The target is a putative endonuclease from Bacteroidota, or possibly one domain of it. The site in question spans a β-strand and nearby helices and loops, and the binder is a 125-residue nanobody.

Target sequence: MYFAYILFSPERNKYYIGSCQDIEDRIRKHNTNHNGFTGKTGDWVLKWKEQHLDKASALKREKQIKNWKSRIMIEKLIRA

Starting nanobody: DVQLVESGGGLVNPGGSLRLSCAASGRTVSTYATGWFRQAPGKEREFVVAIFRSGATTDAVSLEGRFTISRDNAKNTVYLQINSLRPEDTAVYYCASLSRGRGAWIEYPEYYDYWGQGTLVTVSS

Modelled complex:
Amino acid sequence: MYFAYILFSPERNKYYIGSCQDIEDRIRKHNTNHNGFTGKTGDWVLKWKEQHLDKASALKREKQIKNWKSRIMIEKLIRA
Amino acid sequence: DVQLVESGGGLVNPGGSLRLSCAASGRTVSTYATGWFRQAPGKEREFVVAIFRSGATTDAVSLEGRFTISRDNAKNTVYLQINSLRPEDTAVYYCASLSRGRGAWIEYPEYYDYWGQGTLVTVSS
């Protein structure tokens, strides 16, 4: 089972969009660590997730959301 | 033994305001995050607003900022202020306590380990 997801960091005032298989492990890594641009703070909050049967579908959804390049559209999706 | 007791629910007119309280014991609201959720008849429990141990807050985007959370550490109590009440806000409102280390999941009810009994808010239609 795969997920597309959106995180928000209040400190950075920024959304992050991703996809993964193990969402709990992935979010833990976003909040603990230091090797990626999301890893410096412990304040990422899961705002939205969507379950997908396969990796390709989750990745396609991630790319779709990233391509909006629009905070308004991201917030509209989270509200739905 | 952790206990959470909600109060302040009742019948209100549309457009009105209401303040709910969540009195906690067994955990301090200054060191454990507290969330408010609600459940309308026939629907799943949904996230409303929460306050982190730091005092920062997060709310459900769908509720358009009409719900505000605050806390009084001396009274070990968390408050929910509901403004511009609408008939669709009719629900049982629950407060809940989140174990440390789960802050990323603060909007997800399955990550909360203690719950109050709920208080009913009815908005006349």

Residues are numbered sequentially along each chain, not by an antibody scheme. All structures and binding effects here are model predictions, and experiments might show otherwise.

At the outset, the nanobody's CDR3 loop lies along target residues Val45 to Lys49 and reaches the helix bearing Glu24 and Ile27. CDR2 meets target Val45 and Lys47, while the framework rests against target Ile78 and Arg79. Each new design is made from, and compared with, the best so far, called the working design.

The first design carries p.Glu107Asp in CDR3, where the glutamate lies against target Val45 and Lys47 and forms a salt bridge with the lysine. Through this edit, predicted affinity falls sharply. No reliable bound arrangement emerges, so new contacts cannot be assigned. The shorter side chain may hold its charge too close to the strand, where it is poorly accommodated.

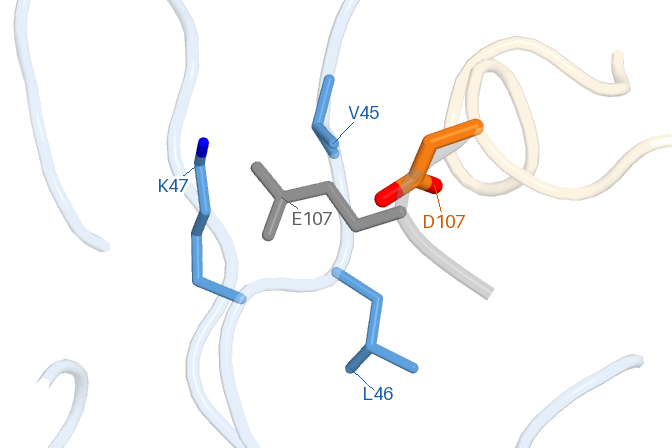
The p.Glu107Asp edit, with the old side chain in gray, the new in orange, and target Val45, Leu46 and Lys47 in blue. Dashes in these pictures mark polar contacts in a single prediction; the discussion ignores those that don't recur across predictions.

Next, p.Tyr108Trp enlarges a CDR3 ring that rests on target Leu46 and Lys49. With this edit, computed affinity rises greatly. The tryptophan keeps both contacts, adds target Trp48 and hydrogen-bonds to the backbone of target Leu46. Its indole probably suits the strand by combining a broad face with a well-placed NH donor. This becomes the working design.

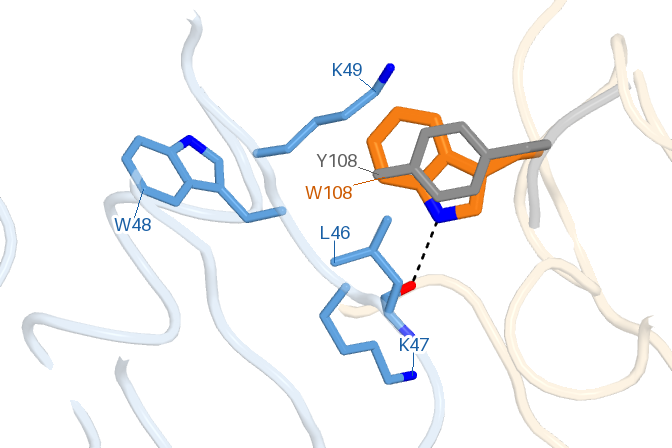
The p.Tyr108Trp edit beside target Leu46, Lys47, Trp48 and Lys49.

In p.Asp59Asn/p.Ile106Arg, the old CDR2 aspartate hydrogen-bonds through its backbone to target Lys47, and the old CDR3 isoleucine grazes target Val45. The prediction: a much worse binder. The nanobody cannot be placed with confidence, and the pair is dropped. Both edits make the binder more positive near a target lysine, which may be unfavorable, but their effects are not separated.

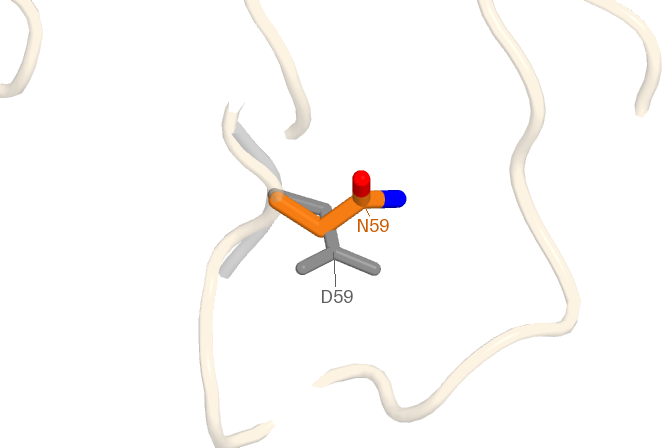
The p.Asp59Asn edit laid onto the earlier design's pose, with no target residue close enough to draw.

The design p.Thr58Arg/p.Tyr111Phe removes two hydroxyls. Binder Thr58 hydrogen-bonds to target Lys47, while binder Tyr111 lies against and hydrogen-bonds to target Glu24. Introduced into the working design, the pair produces a large loss in predicted binding. The arginine reaches target Pro10 but sits near the like charge of Lys47, and the phenylalanine scarcely meets Glu24. Binder Arg102 gains a salt bridge to that glutamate, while framework Val61 leaves target Ile78 and Arg79. Repulsion and lost hydrogen bonds could both contribute, and neither edit is kept.

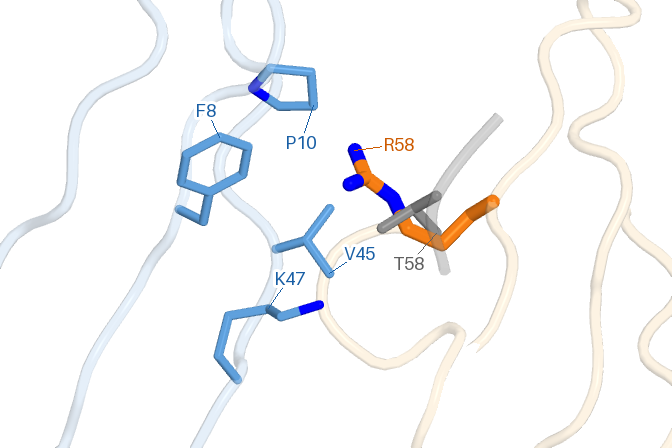
The p.Thr58Arg edit with target Phe8, Pro10, Val45 and Lys47.

The edit p.Ala104Asn alters a CDR3 residue whose backbone hydrogen-bonds to that of target Leu46. When it is introduced, the modelled complex is much weaker. Yet the asparagine retains that bond, touches target Ile27 and adds hydrogen bonds to target Asn31 and the Trp44 backbone. These contacts do not explain the loss; perhaps a larger side chain fits here only at the cost of strain. Alanine stays.

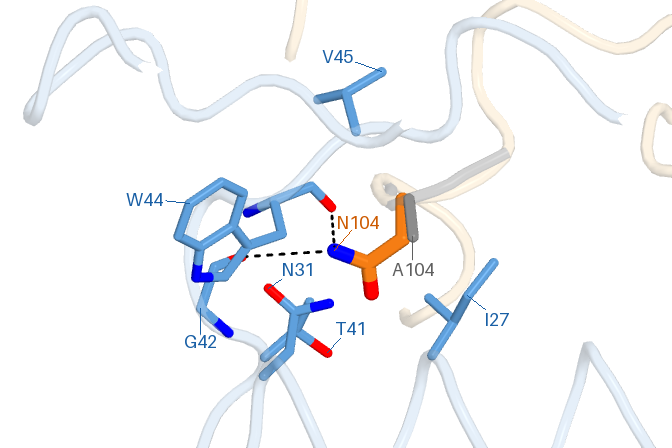
The p.Ala104Asn edit among target residues including Ile27, Asn31 and Trp44.

With p.Asp59Trp, the CDR2 residue whose backbone bonds to target Lys47 is changed alone. This design behaves, in prediction, about like the working design and is not adopted. The tryptophan only brushes the lysine, suggesting that neither the aspartate nor its hydrogen bond is essential.

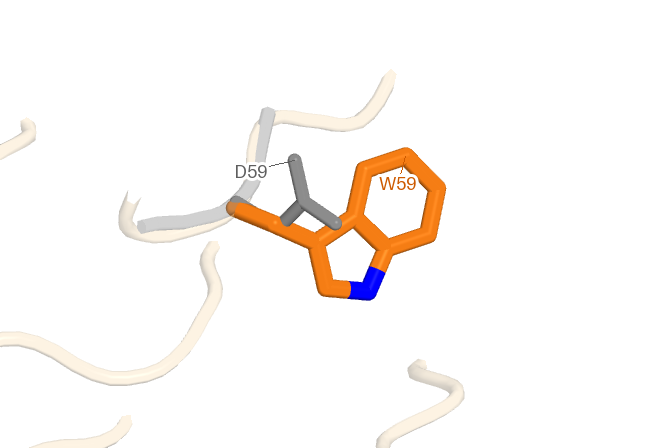
The p.Asp59Trp edit, with no target residue near enough to show.

The edit p.Gly103His gives a side chain to a CDR3 position that only skims target Val45. Through this change, expected affinity rises. The histidine settles against target Asn31, Thr41 and Asp43 and hydrogen-bonds to the backbone of target Gly42. A polar ring plausibly complements this polar patch, which glycine leaves unused. The edit joins the working design.

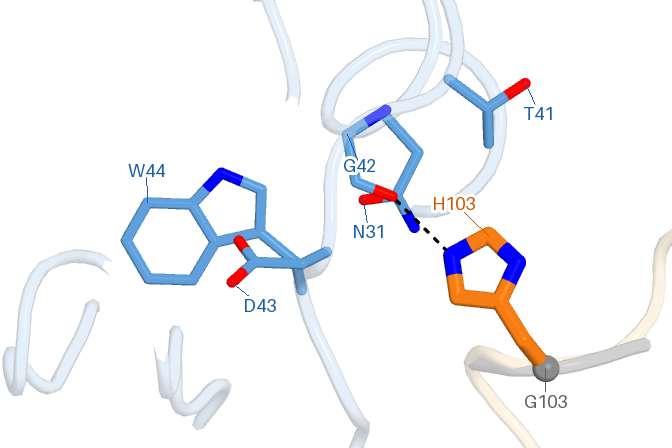
The p.Gly103His edit with target Asn31 and Thr41 through Trp44.

In p.Arg100Lys, the CDR3 arginine being replaced has no lasting contact with the target. With this edit, predicted affinity stays about where it is. The lysine also finds no partner and preserves the charge, which probably explains the indifference. Arginine is retained.

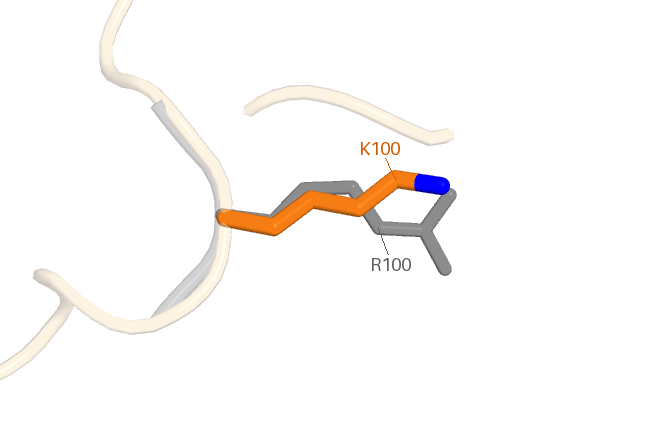
The p.Arg100Lys edit, with no target residue within drawing distance.

The edit p.Trp108Phe replaces the indole that covers target Leu46, Trp48 and Lys49 and bonds to the Leu46 backbone. The computed result: a worse binder. Phenylalanine touches all of target Leu46 through Lys49 but cannot donate the hydrogen bond, and binder Val61 loses contact with target Ile78. Aromatic packing alone appears to fall short of what the indole offers, so tryptophan remains.

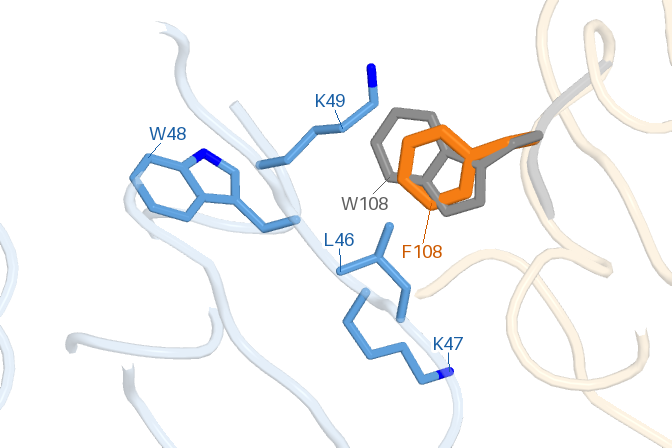
The p.Trp108Phe edit against target Leu46 through Lys49.

The design p.Ala104Asp/p.Trp105Pro changes two CDR3 neighbors. The alanine pairs with the backbone of target Leu46, and the tryptophan lies against target Ile23, Glu24, Ile27 and Leu46. Introduced together, the edits produce a large loss in predicted binding and are discarded. No dependable complex is obtained. Proline removes a broad nonpolar surface and constrains the backbone, while aspartate may bury a charge; either could be responsible.

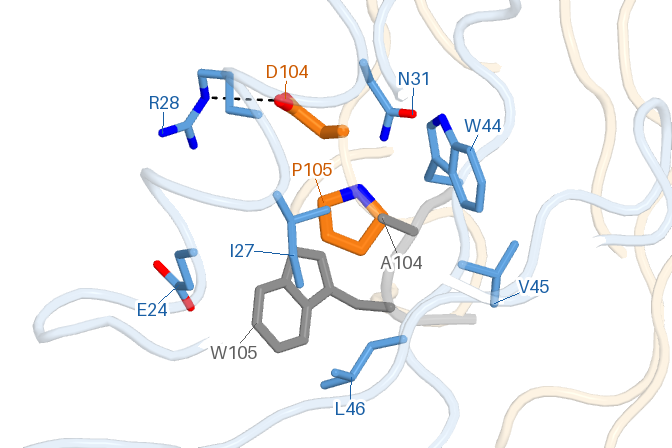
The p.Ala104Asp/p.Trp105Pro edits with target residues including Glu24, Ile27, Asn31 and Leu46.

The edit p.Arg53Glu reverses the charge of a CDR2 residue with no stable target partner. When it is introduced, the modelled complex is about as tight as before. The glutamate likewise makes no lasting contact, and binder Phe52 loses its contact with target Val45. Neither that contact nor this charge seems decisive, and the edit is not kept.

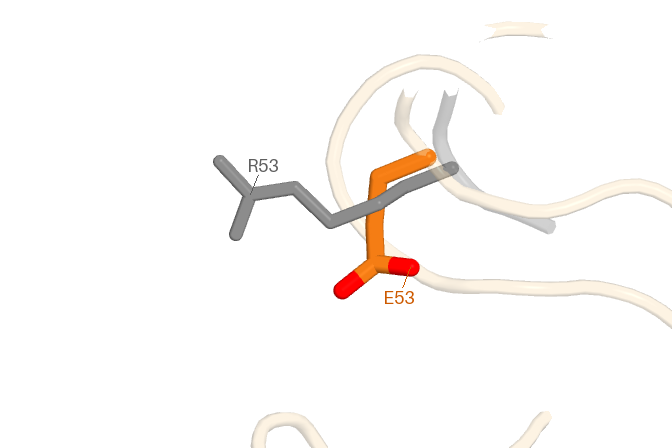
The p.Arg53Glu edit, with no target residue close enough to appear.

In p.Phe52Trp/p.Glu110Asp, the original phenylalanine rests on target Val45 and the glutamate forms a salt bridge with target Lys49. This design behaves as a roughly equivalent binder in prediction. The tryptophan still meets the valine, the aspartate loses the bridge, and binder Val61 parts from target Ile78. The lost contacts may matter little, or the edits may offset each other. The working design stands.

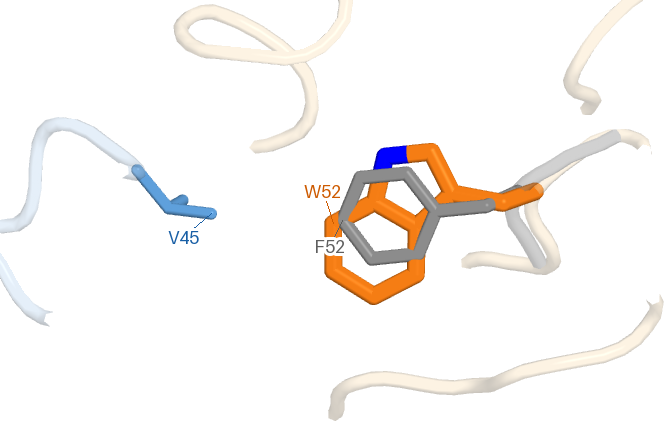
The p.Phe52Trp edit beside target Val45.

The pair p.Thr58Gln/p.Ala104Phe replaces the threonine bonded to target Lys47 and the alanine paired with target Leu46. Through these edits, computed affinity falls steeply. Glutamine trades the hydrogen bond for contact with target Val45, which binder Ile106 now also meets. Phenylalanine keeps the backbone bond and touches target Leu7, Ile27, Trp44, Val45 and Leu46. The added contacts do not account for the decline. Crowding at binder position 104 would fit the asparagine result, although neither edit is isolated here. Both are dropped.

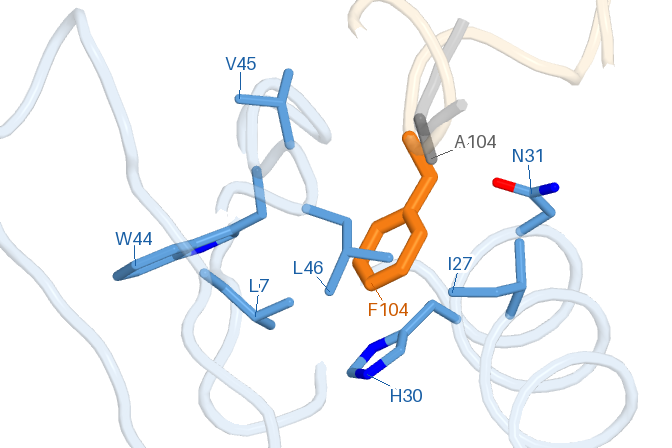
The p.Ala104Phe edit among target residues including Leu7, Ile27, Trp44 and Leu46.

The design p.His103Thr/p.Glu110Gln alters the histidine that engages target Asn31 and Thr41 through Asp43, and the glutamate bridged to target Lys49. With these edits, predicted affinity falls, and they are set aside. Threonine only grazes target Val45, and glutamine hardly reaches the lysine. Because an earlier design loses the same salt bridge without evident cost, the missing histidine contacts are the likelier cause.

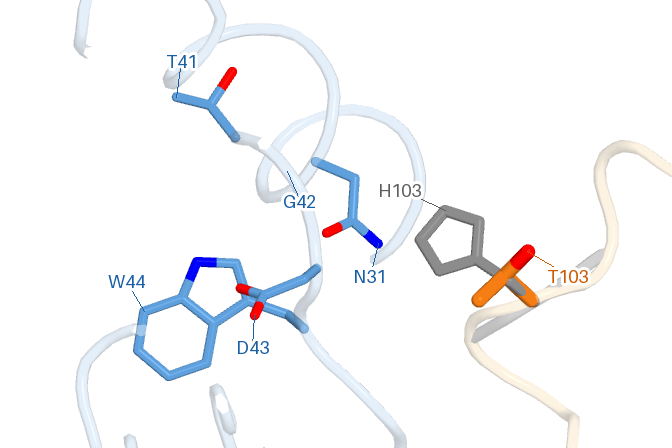
The p.His103Thr edit with target Asn31 and Thr41 through Trp44.

The edit p.Thr31Ser removes a methyl group from a CDR1 residue with no persistent target contact. The prediction: essentially no change in binding. Serine is equally unengaged, presumably because the position lies outside the interface. Threonine stays.

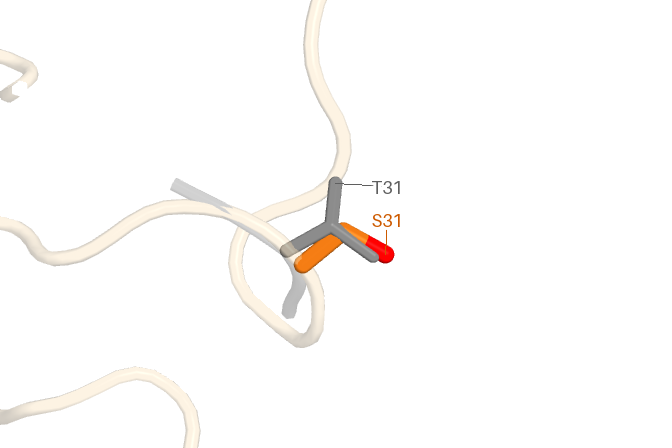
The p.Thr31Ser edit, with no target residue near enough to draw.

In p.Thr58Met/p.Glu107Gly, both original residues engage target Lys47, the threonine by a hydrogen bond and the glutamate by a salt bridge. The glutamate also lies against target Val45. Introduced into the working design, the pair produces a gain in predicted binding. Methionine rests on target Pro10 and Val45, glycine makes no lasting contact, and binder Val61 leaves target Ile78. Nonpolar packing may outweigh polar bonds that compete with water, or glycine may let CDR3 relax. Neither edit can be credited alone, and both are carried forward.

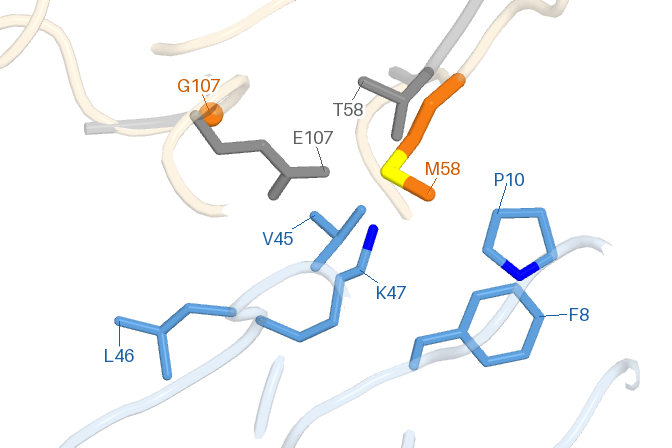
The p.Thr58Met/p.Glu107Gly edits with target Phe8, Pro10 and Val45 through Lys47.

The best design overall is p.Thr58Met/p.Gly103His/p.Glu107Gly/p.Tyr108Trp. It is predicted to bind far better than the starting nanobody, and its interface is modelled with confidence.

Final sequence: DVQLVESGGGLVNPGGSLRLSCAASGRTVSTYATGWFRQAPGKEREFVVAIFRSGATMDAVSLEGRFTISRDNAKNTVYLQINSLRPEDTAVYYCASLSRGRHAWIGWPEYYDYWGQGTLVTVSS

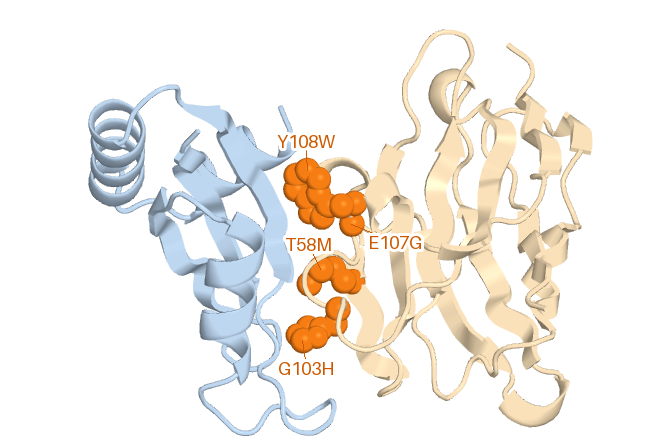
The whole final complex, with the target in pale blue, the binder in pale orange and side chains that differ from the start as orange spheres.

Against this target, the predictions favor a binder organized around target Leu46. Binder Ala104 pairs with its backbone, and Trp108 adds a second hydrogen bond and broad packing, doing better than tyrosine or phenylalanine. Binder Trp105 and Tyr111 cover the helix around target Glu24, although neither is tested alone. At binder position 103, histidine suits the polar loop around target Gly42. Methionine at binder position 58, over target Pro10 and Val45, is favored in combination with glycine at 107.

The predictions argue against enlarging binder Ala104 or placing aspartate at 107 and, less certainly, against proline at 105 or added positive charge near target Lys47. The edits tried at binder positions 31, 52, 53, 59, 100 and 110 bring no predicted gain. What appears to count most is a small residue at 104 with well-fitted rings at 103, 105 and 108, since extra contacts alone do not ensure tighter predicted binding.